Mutating an antibody Fv against FAD assembly factor SdhE

Target, SdhE from Reyranella sp.: MSADTDLETRRKRLLYRSTYRGNKENDILLGQFARAHLGEFGAAELDQYERLLAVGDNDIYDWVSGKVEVPADQDSPVVRKLLAFRVRF

Starting Fv, numbered sequentially along each chain: VH: QVQLVQSGAEVKETGESLNISCKVSGNSLVNSIFSWVRQMPGNGLEWMGRISSHNGDTNYRPSFQGHVTISADKSTSTAYLQWRSLKASDTAMYYCARQPSYNSPDYEDPDPHIIWGQGTMVTVSS VL: EIVMTQSPLTLPVTPGAPASISCRSSQSDVESDDLSIADWYLQKPGQSPQLLIYLTDSLYSGVPDRFSGSGSGTDFTLKISRVEAEDVGVYYCMQDFLYLDFGQGTRLEIK

Computed backbone of the complex, before any changes:
């Protein structure tokens, strides 16, 4: 299996994990974010994103809304892109 | 292995209330997303909304917001679609569909596990 | 809401011949590096819908490999390399953005 095939399979898996969390606001936010960005992510960015998806919905909401600062051990270029992302309606 | 069984066909009059159900049978994940899809006679598929069973979050297509209520009972793995007051235009086949909620990093399979119920025909006479 | 526009709406096909169904999304602001995502469903006569293709080009478990999907930007295509009698039914494309938006359906018929 080629490295490109592995990345494509990983992107599909992460897209499903982004879109179907079962939290309305985060499904919309992360689903749109993934559609816009996963195609450009290499292995390092996919690692950062997968770590982000392991975070609970309340924490993600608190970060995106500005209620709580992102902890230093969770800060990453991918998280910063998420904070700058604007959901479309 | 996992199946969705919907409640039986209904013949109702305009203005009556109705609650139809969709039950997951077999060994299923507790955390599920249920969708309701309407198909009016001779027409295509129309998604009405969905509910996440673990937290009760709903997302309605705006045209159905306020007309129907989608709910779920986590303990019985059952989703519901409810009308307070039926209209003749509610005559349709109603399907439910279920997929797991991916709110845990432990999901290994990238394939969807979407399953569909057999449909519930609702006929509303004026 | 996104409008998914299918073409053709009725598709008569000789058994064994190929078939192609197009779907266009009204989604605007699609960048060249965005993932182009749509799903395809088949509803056979008297049956519930069944998933054929997810994430534009991934074949769902148990679906014959004569089915394939592709997409670029807002345009998506479902292809059947050799139509069989069991393929009769209505085909729907779908995009899950804010809501699940189905196309109007394409009825595949054997002539």
């Amino acid at each position: 299996m080629s490295a490109d095939t592995d990345l494509e399979t990983r992107r599909k898996r992460l897209l499903y994990r982004s879109t179907y969390r079962g939290n309305k606001e985060n499904d919309i936010l992360l689903g749109q974010f993934a559609r816009a960005h996963l195609g450009e992510f290499g292995a390092a960015e996919l690692d950062q994103y997968e770590r982000l998806l392991a975070v609970g919905d309340n924490d993600i909401y608190d970060w995106v809304s500005g209620k709580v600062e992102v902890p230093a051990d969770q800060d990453s270029p991918v998280v910063r892109k998420l904070l700058a992302f604007r959901v479309r309606f | 292995q996992v199946q969705l069984v919907q409640s039986g066909a209904e013949v109702k009059e305009t203005g009556e209330s109705l609650n139809i159900s969709c039950k997951v049978s077999g060994n299923s994940l507790v955390n599920s997303i249920f969708s309701w899809v309407r198909q009016m006679p001779g027409n295509g598929l129309e998604w009405m909304g969905r509910i996440s069973s673990h937290n009760g979050d709903t997302n309605y297509r705006p045209s159905f917001q306020g007309h129907v209520t989608i709910s779920a009972d986590k303990s019985t793995s059952t989703a519901y679609l409810q009308w307070r007051s039926l209209k003749a235009s509610d005559t349709a086949m109603y399907y439910c569909a279920r997929q797991p909620s991916y709110n845990s990093p432990d999901y290994e399979d990238p394939d969807p596990h979407i399953i569909w119920g057999q449909g519930t025909m609702v006929t509303v006479s004026s | 809401e996104i409008v998914m526009t299918q073409s053709p709406l009725t598709l008569p096909v000789t058994p064994g011949a190929p078939a192609s169904i197009s779907c266009r999304s009204s989604q605007s602001d699609v960048e060249s590096d965005d993932l182009s995502i749509a799903d395809w469903y088949l509803q056979k006569p008297g049956q519930s819908p069944q998933l054929l293709i997810y994430l534009t080009d991934s074949l769902y478990s148990g679906v014959p490999d004569r089915f394939s999907g592709s997409g670029s930007g807002t345009d998506f295509t479902l292809k059947i390399s050799r139509v069989e009698a069991e393929d009769v039914g209505v085909y729907y494309c779908m995009q899950d953005f804010l809501y699940l938006d189905f196309g109007q359906g394409t009825r595949l018929e054997i002539k």

All structures and binding effects here come from computation, not from measurement.

1. Problem: H:Asn103, in CDR-H3, rests against target Arg21. (H: and L: mark the binder's heavy and light chains; unprefixed residues are the target's.) What does H:Asn103Asp do to the starting design, our first template? Solution: Predicted binding is about the same. An acid beside an arginine might form a salt bridge, but this aspartate holds no steady contact, so the original touch probably contributes little. The template stays.

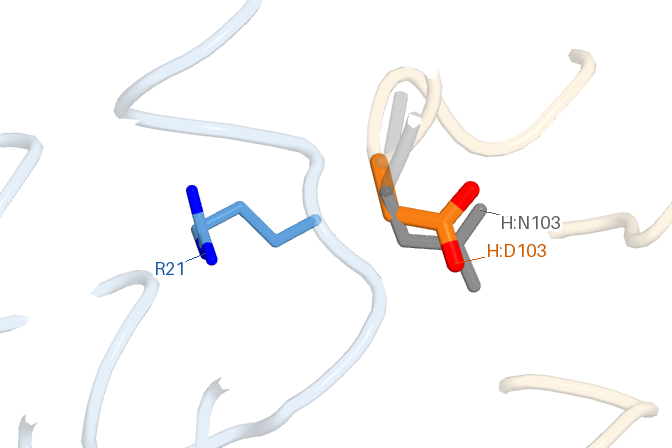
H:Asn103Asp beside target Arg21, with the old side chain in gray, the new one in orange and the target in blue. The close-ups each come from a single predicted structure, whose polar contacts are dashed; only those that persist from model to model count as bonds in the text.

2. Problem: L:Leu35, in CDR-L1, lies against Arg35 and Gly39 on a target helix and shares a backbone hydrogen bond with Arg35. How does L:Leu35Asn fare? Solution: The candidate is predicted to bind worse and is set aside. Its pose is too uncertain for contacts to be read. Asparagine is close to leucine in size but polar, so this spot may need a hydrophobic side chain.

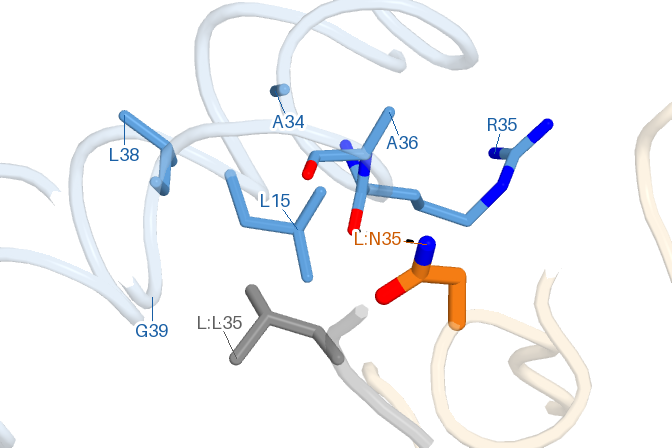
L:Leu35Asn with target Leu15, Arg35, Leu38 and Gly39.

3. Problem: H:Ile33, in CDR-H1, sits against Tyr20 and Gly22 in a target loop. What follows from H:Ile33Val? Solution: The modelled interaction gets weaker, and the template is unchanged. Valine, one carbon shorter, loses Tyr20 and only grazes Gly22. CDR-H3 contacts rearrange, and the light chain loses hydrogen bonds to Arg35 and Lys12. Isoleucine's extra reach probably helps seat the loop.

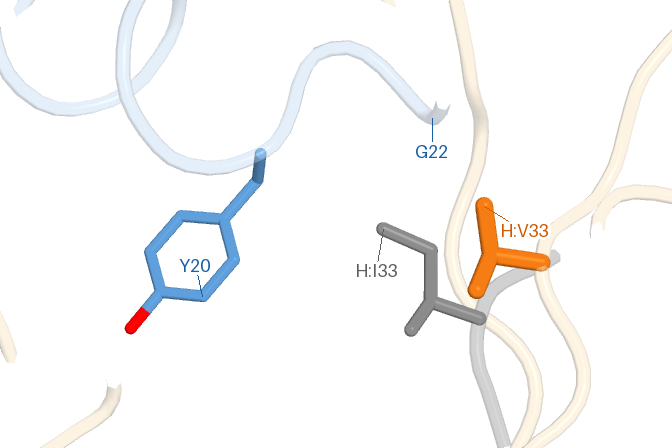
H:Ile33Val with target Tyr20 and Gly22.

4. Problem: H:Asn59, in CDR-H2, leans on Lys24, while L:Asp57, in CDR-L2, forms a salt bridge with Lys12. What happens with H:Asn59Thr and L:Asp57Asn together? Solution: Predicted affinity is higher, and this candidate becomes the template. Each new residue only brushes its lysine, but the backbone of neighbouring H:Thr58 gains a hydrogen bond to Lys24. That bond may account for the gain, though the pair does not reveal which mutation matters.

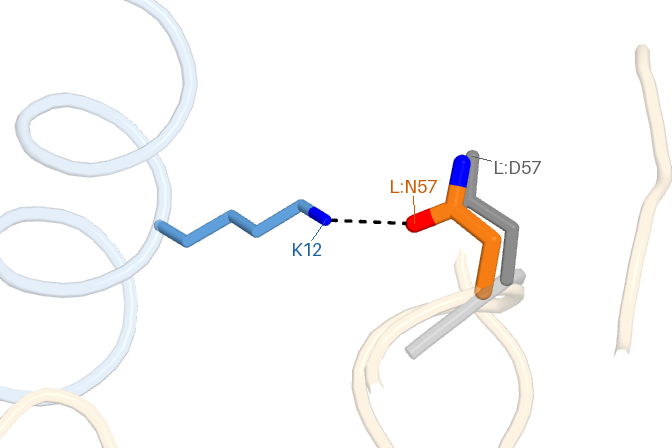
L:Asp57Asn beside target Lys12.

5. Problem: H:Gln99, at the base of CDR-H3, contacts Tyr20. What is the effect of H:Gln99Arg? Solution: Predicted binding is weaker, so the mutation is dropped. Arginine still meets Tyr20, but H:Tyr102 shifts toward Arg21, losing Arg17 and its backbone bond to Tyr20. The H:Thr58 bond to Lys24 also goes. A longer, positive side chain may be hard to fit beside this arginine-rich stretch.

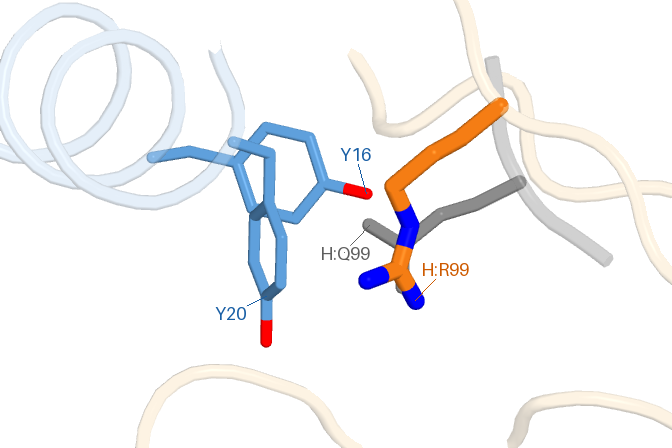
H:Gln99Arg with target Tyr16 and Tyr20.

6. Problem: H:Pro105, in CDR-H3, has no lasting target contact, and L:Asp33, in CDR-L1, sits near the like-charged Glu40. What do H:Pro105Asn and L:Asp33Asn do? Solution: Predicted affinity hardly moves, and neither is kept. H:Asn105 skims Ala54, and L:Asn33 skims Arg35, Ala36 and Glu40. H:Ser104 gains a hydrogen bond to the Ala54 backbone, and H:Tyr107 reaches Arg17. The repulsion and these added contacts may all be too peripheral to matter much.

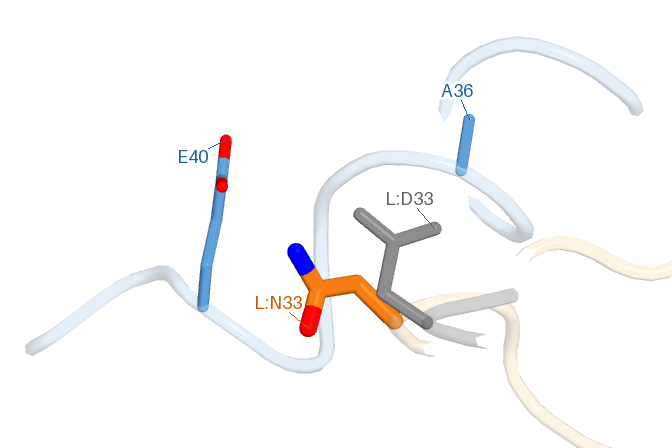
L:Asp33Asn with target Ala36 and Glu40.

7. Problem: In the template, L:Asp29 of CDR-L1 forms a salt bridge with Arg88. L:Asp96 of CDR-L3 lies against Tyr20 and hydrogen-bonds to it, while its backbone bonds to Arg35. How do L:Asp29Leu and L:Asp96His compare? Solution: The candidate is predicted to bind about as well, and the template stands. Leucine finds no steady partner, while histidine preserves both interactions with Tyr20. Backbone bonds to Arg35 are lost, but new contacts, including a salt bridge from H:Arg50 to Asp27, may compensate.

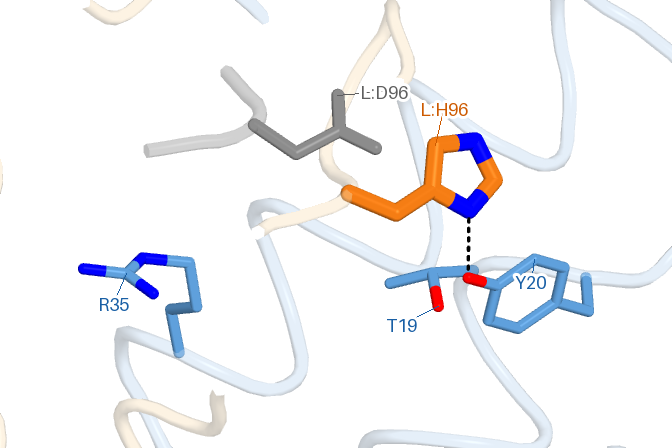
L:Asp96His with target Thr19, Tyr20 and Arg35.

8. Problem: The framework residue L:Tyr54 lies against Tyr16, and L:Phe97, in CDR-L3, against Gln32. What comes of L:Tyr54Val with L:Phe97Ser? Solution: The modelled interaction gets weaker, and both are discarded. Valine no longer reaches the target, serine only grazes Arg35, and H:Tyr102 slips off Tyr20. Replacing two broad rings with small side chains probably leaves gaps, though either mutation could dominate.

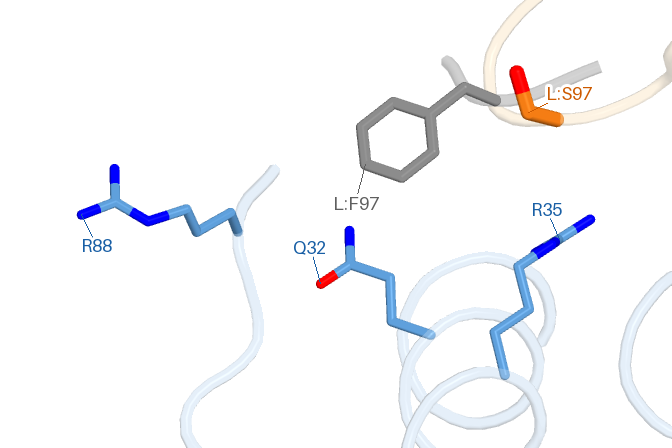
L:Phe97Ser with target Gln32, Arg35 and Arg88.

9. Problem: H:Tyr102, in CDR-H3, contacts Tyr16, Arg17 and Tyr20 and shares a backbone hydrogen bond with Tyr20, while L:Phe97 touches Gln32. What do H:Tyr102Leu and L:Phe97Tyr bring? Solution: Predicted affinity is lower, so the template remains. Leucine keeps the backbone bond, but its side chain meets only Arg17. L:Tyr97 trades Gln32 for Arg35, and other light-chain contacts with Tyr16 and Phe89 disappear. Poorer coverage of the two target tyrosines is a plausible cause, but the mutations cannot be separated.

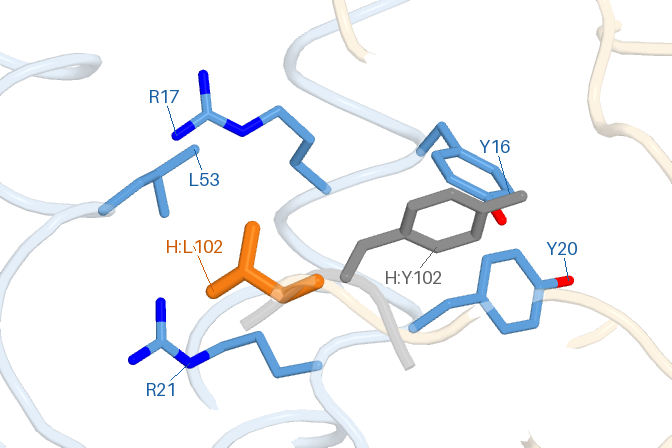
H:Tyr102Leu with target Tyr16, Arg17, Tyr20 and Arg21.

10. Problem: L:Leu35 rests on target Arg35, with their backbones hydrogen-bonded. What does L:Leu35Ile change? Solution: Predicted binding is essentially level, and leucine is retained. Isoleucine preserves the backbone bond and leans on Leu38 instead. Taken with candidate 2, this suggests that hydrophobic character matters more here than exact branching.

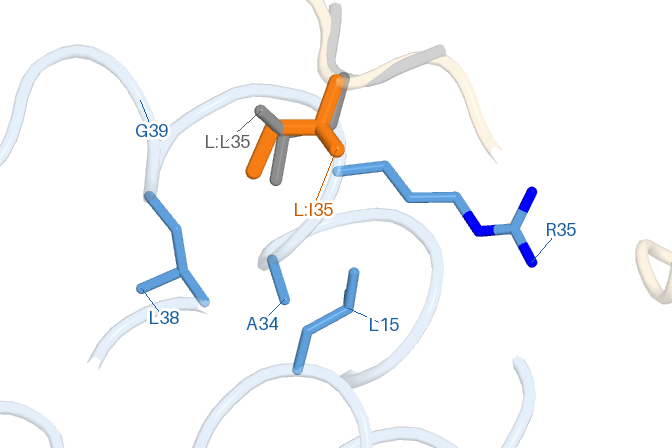
L:Leu35Ile with target Leu15, Arg35, Leu38 and Gly39.

11. Problem: H:Ile33 touches Tyr20 and Gly22, and H:Asn103 touches Arg21. How does H:Ile33Ala combined with H:Asn103Tyr fare? Solution: This candidate is predicted to bind far worse and is not taken forward. Alanine loses hold of the target, while H:Tyr103 makes only a backbone hydrogen bond with Arg21. Light-chain contacts with Leu15, Gln32 and Phe89 vanish too. Since valine alone weakened the prediction, shortening H:Ile33 is a likely contributor, although the tyrosine may share the blame.

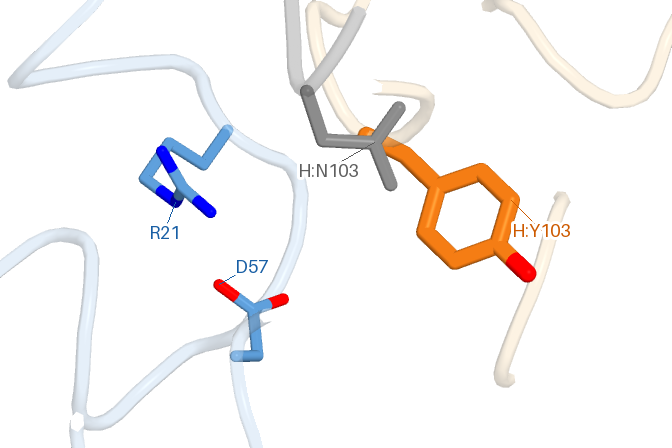
H:Asn103Tyr with target Arg21 and Asp57.

12. Problem: L:Asp34, in CDR-L1, forms a salt bridge with Arg88. What happens with L:Asp34Trp? Solution: Predicted binding is stronger, making this the new template. The indole spreads across Gln32, Arg35 and Ala36 on the helix and Phe85 and Arg88 near the target's C-terminus. L:Glu31 takes over the salt bridge, and L:Asp33 no longer sits close to Glu40. The gain probably comes from burying this patch while Arg88 keeps an acidic partner.

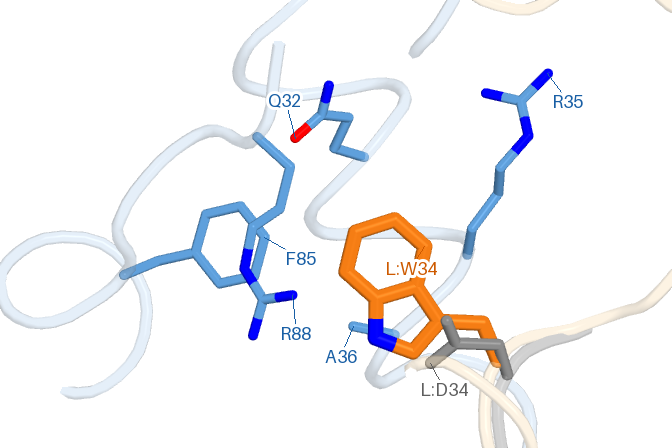
L:Asp34Trp with target Gln32, Arg35, Ala36, Phe85 and Arg88.

13. Problem: In the current template, L:Asn57 hydrogen-bonds to Lys12. What does the reversion L:Asn57Asp do? Solution: The modelled interaction is about as strong as before, and asparagine stays. The salt bridge returns but seems worth no more than the neutral bond, as is common at exposed sites. This points to H:Asn59Thr as the likelier source of candidate 4's gain, although the background now differs.

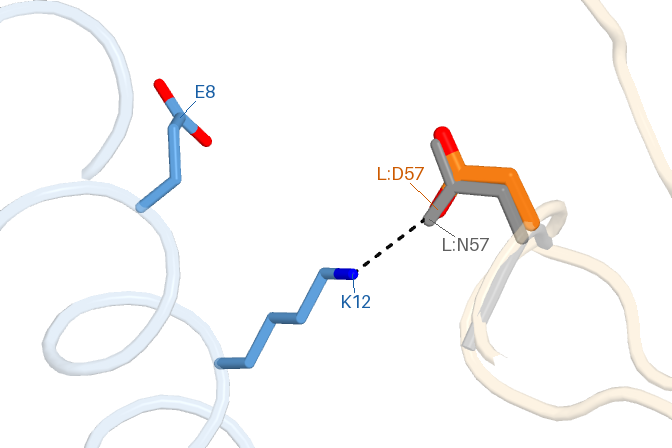
L:Asn57Asp with target Glu8 and Lys12.

14. Problem: L:Trp34 covers Gln32, Arg35, Ala36, Phe85 and Arg88. How does L:Trp34Leu compare? Solution: Predicted affinity is much the same, and the template keeps tryptophan. Leucine holds Gln32, Ala36 and Arg88 but gives up Arg35 and Phe85. L:Asp33 gains a salt bridge to Arg88, while L:Phe97 loses Gln32. The patch appears to accept a sizeable hydrophobic group whether or not it is aromatic.

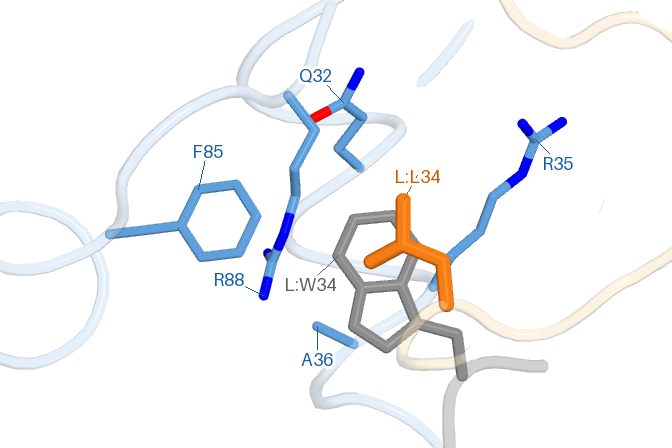
L:Trp34Leu with target Gln32, Arg35, Ala36, Phe85 and Arg88.

15. Problem: H:Tyr102 lies against Tyr16, Arg17 and Tyr20, with a backbone bond to Tyr20. L:Leu98, in CDR-L3, meets Ile28 and Phe89. What results from H:Tyr102Pro and L:Leu98Arg? Solution: Predicted binding is much weaker, and both are abandoned. Proline touches only Arg21, and arginine keeps Phe89 but loses Ile28. Proline has no backbone NH to donate, which may explain the lost bond to Tyr20, while arginine brings charge to a hydrophobic spot. Either could be costly.

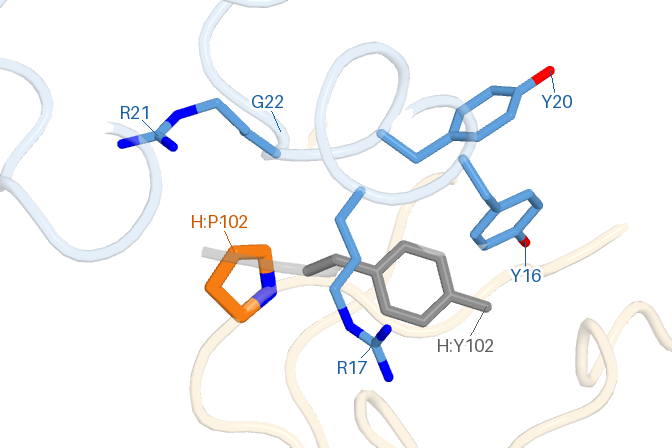
H:Tyr102Pro with target Tyr16, Arg17, Tyr20, Arg21 and Gly22.

16. Problem: H:Tyr102 still contacts Tyr16, Arg17 and Tyr20, and nearby H:Ser104 just brushes Arg17. What do H:Tyr102Thr and H:Ser104Gly do? Solution: The modelled interaction gets stronger, and this candidate becomes the template. Threonine keeps those contacts and the backbone bond to Tyr20, and adds hydrogen bonds to the backbone of Arg17, Tyr20 and Arg21. H:Gln99 gains a bond to Tyr16, which L:Leu55 releases. Threonine's hydroxyl, close to its own main chain, probably suits the exposed backbone where the target helix ends, something leucine and proline cannot offer. Glycine makes no steady contact but may help the loop bend, so the credit cannot be divided.

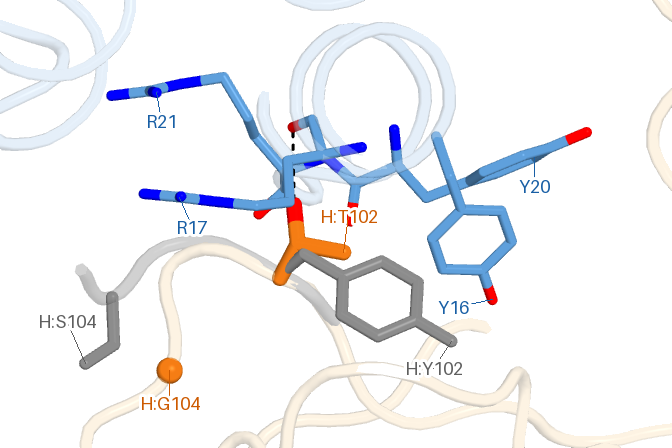
H:Tyr102Thr and H:Ser104Gly with target Tyr16, Arg17, Tyr20 and Arg21.

Candidate 16 is the best overall, carrying H:Asn59Thr, H:Tyr102Thr, H:Ser104Gly, L:Asp34Trp and L:Asp57Asn. It is predicted to bind far better than the starting design, with a confidently modelled interface.

Final Fv: VH: QVQLVQSGAEVKETGESLNISCKVSGNSLVNSIFSWVRQMPGNGLEWMGRISSHNGDTTYRPSFQGHVTISADKSTSTAYLQWRSLKASDTAMYYCARQPSTNGPDYEDPDPHIIWGQGTMVTVSS VL: EIVMTQSPLTLPVTPGAPASISCRSSQSDVESDWLSIADWYLQKPGQSPQLLIYLTNSLYSGVPDRFSGSGSGTDFTLKISRVEAEDVGVYYCMQDFLYLDFGQGTRLEIK

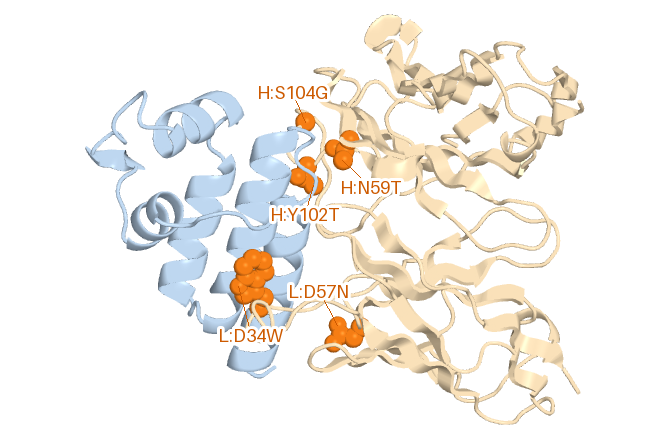
The whole final complex, with the target in pale blue, the binder in pale orange and the side chains that differ from the start as orange spheres.

What does SdhE want from a binder? Along the target's Tyr16 to Lys24 stretch, the predictions favor close packing combined with hydrogen bonds to the backbone. That means isoleucine at H:33, glutamine at H:99 and threonine at H:102, the last tried only together with glycine at H:104. CDR-H2 supplies backbone-directed bonds to Gly22 and Lys24, with threonine probably helping at H:59.

From the light chain, the predictions favor hydrophobic cover: tryptophan or leucine at L:34 over Gln32, Ala36 and Arg88, and leucine or isoleucine at L:35 beside Arg35. Paired mutations more tentatively support keeping L:Tyr54, L:Phe97 and L:Leu98. Lys12 accepts either a neutral or an acidic partner.

The predictions argue against shortening H:Ile33, putting asparagine at L:35 or placing arginine at H:99. On paired evidence, they also disfavor leucine or proline at H:102 and arginine at L:98. Adding an acid merely to face a lysine or arginine brings no predicted gain at either site where it is tried.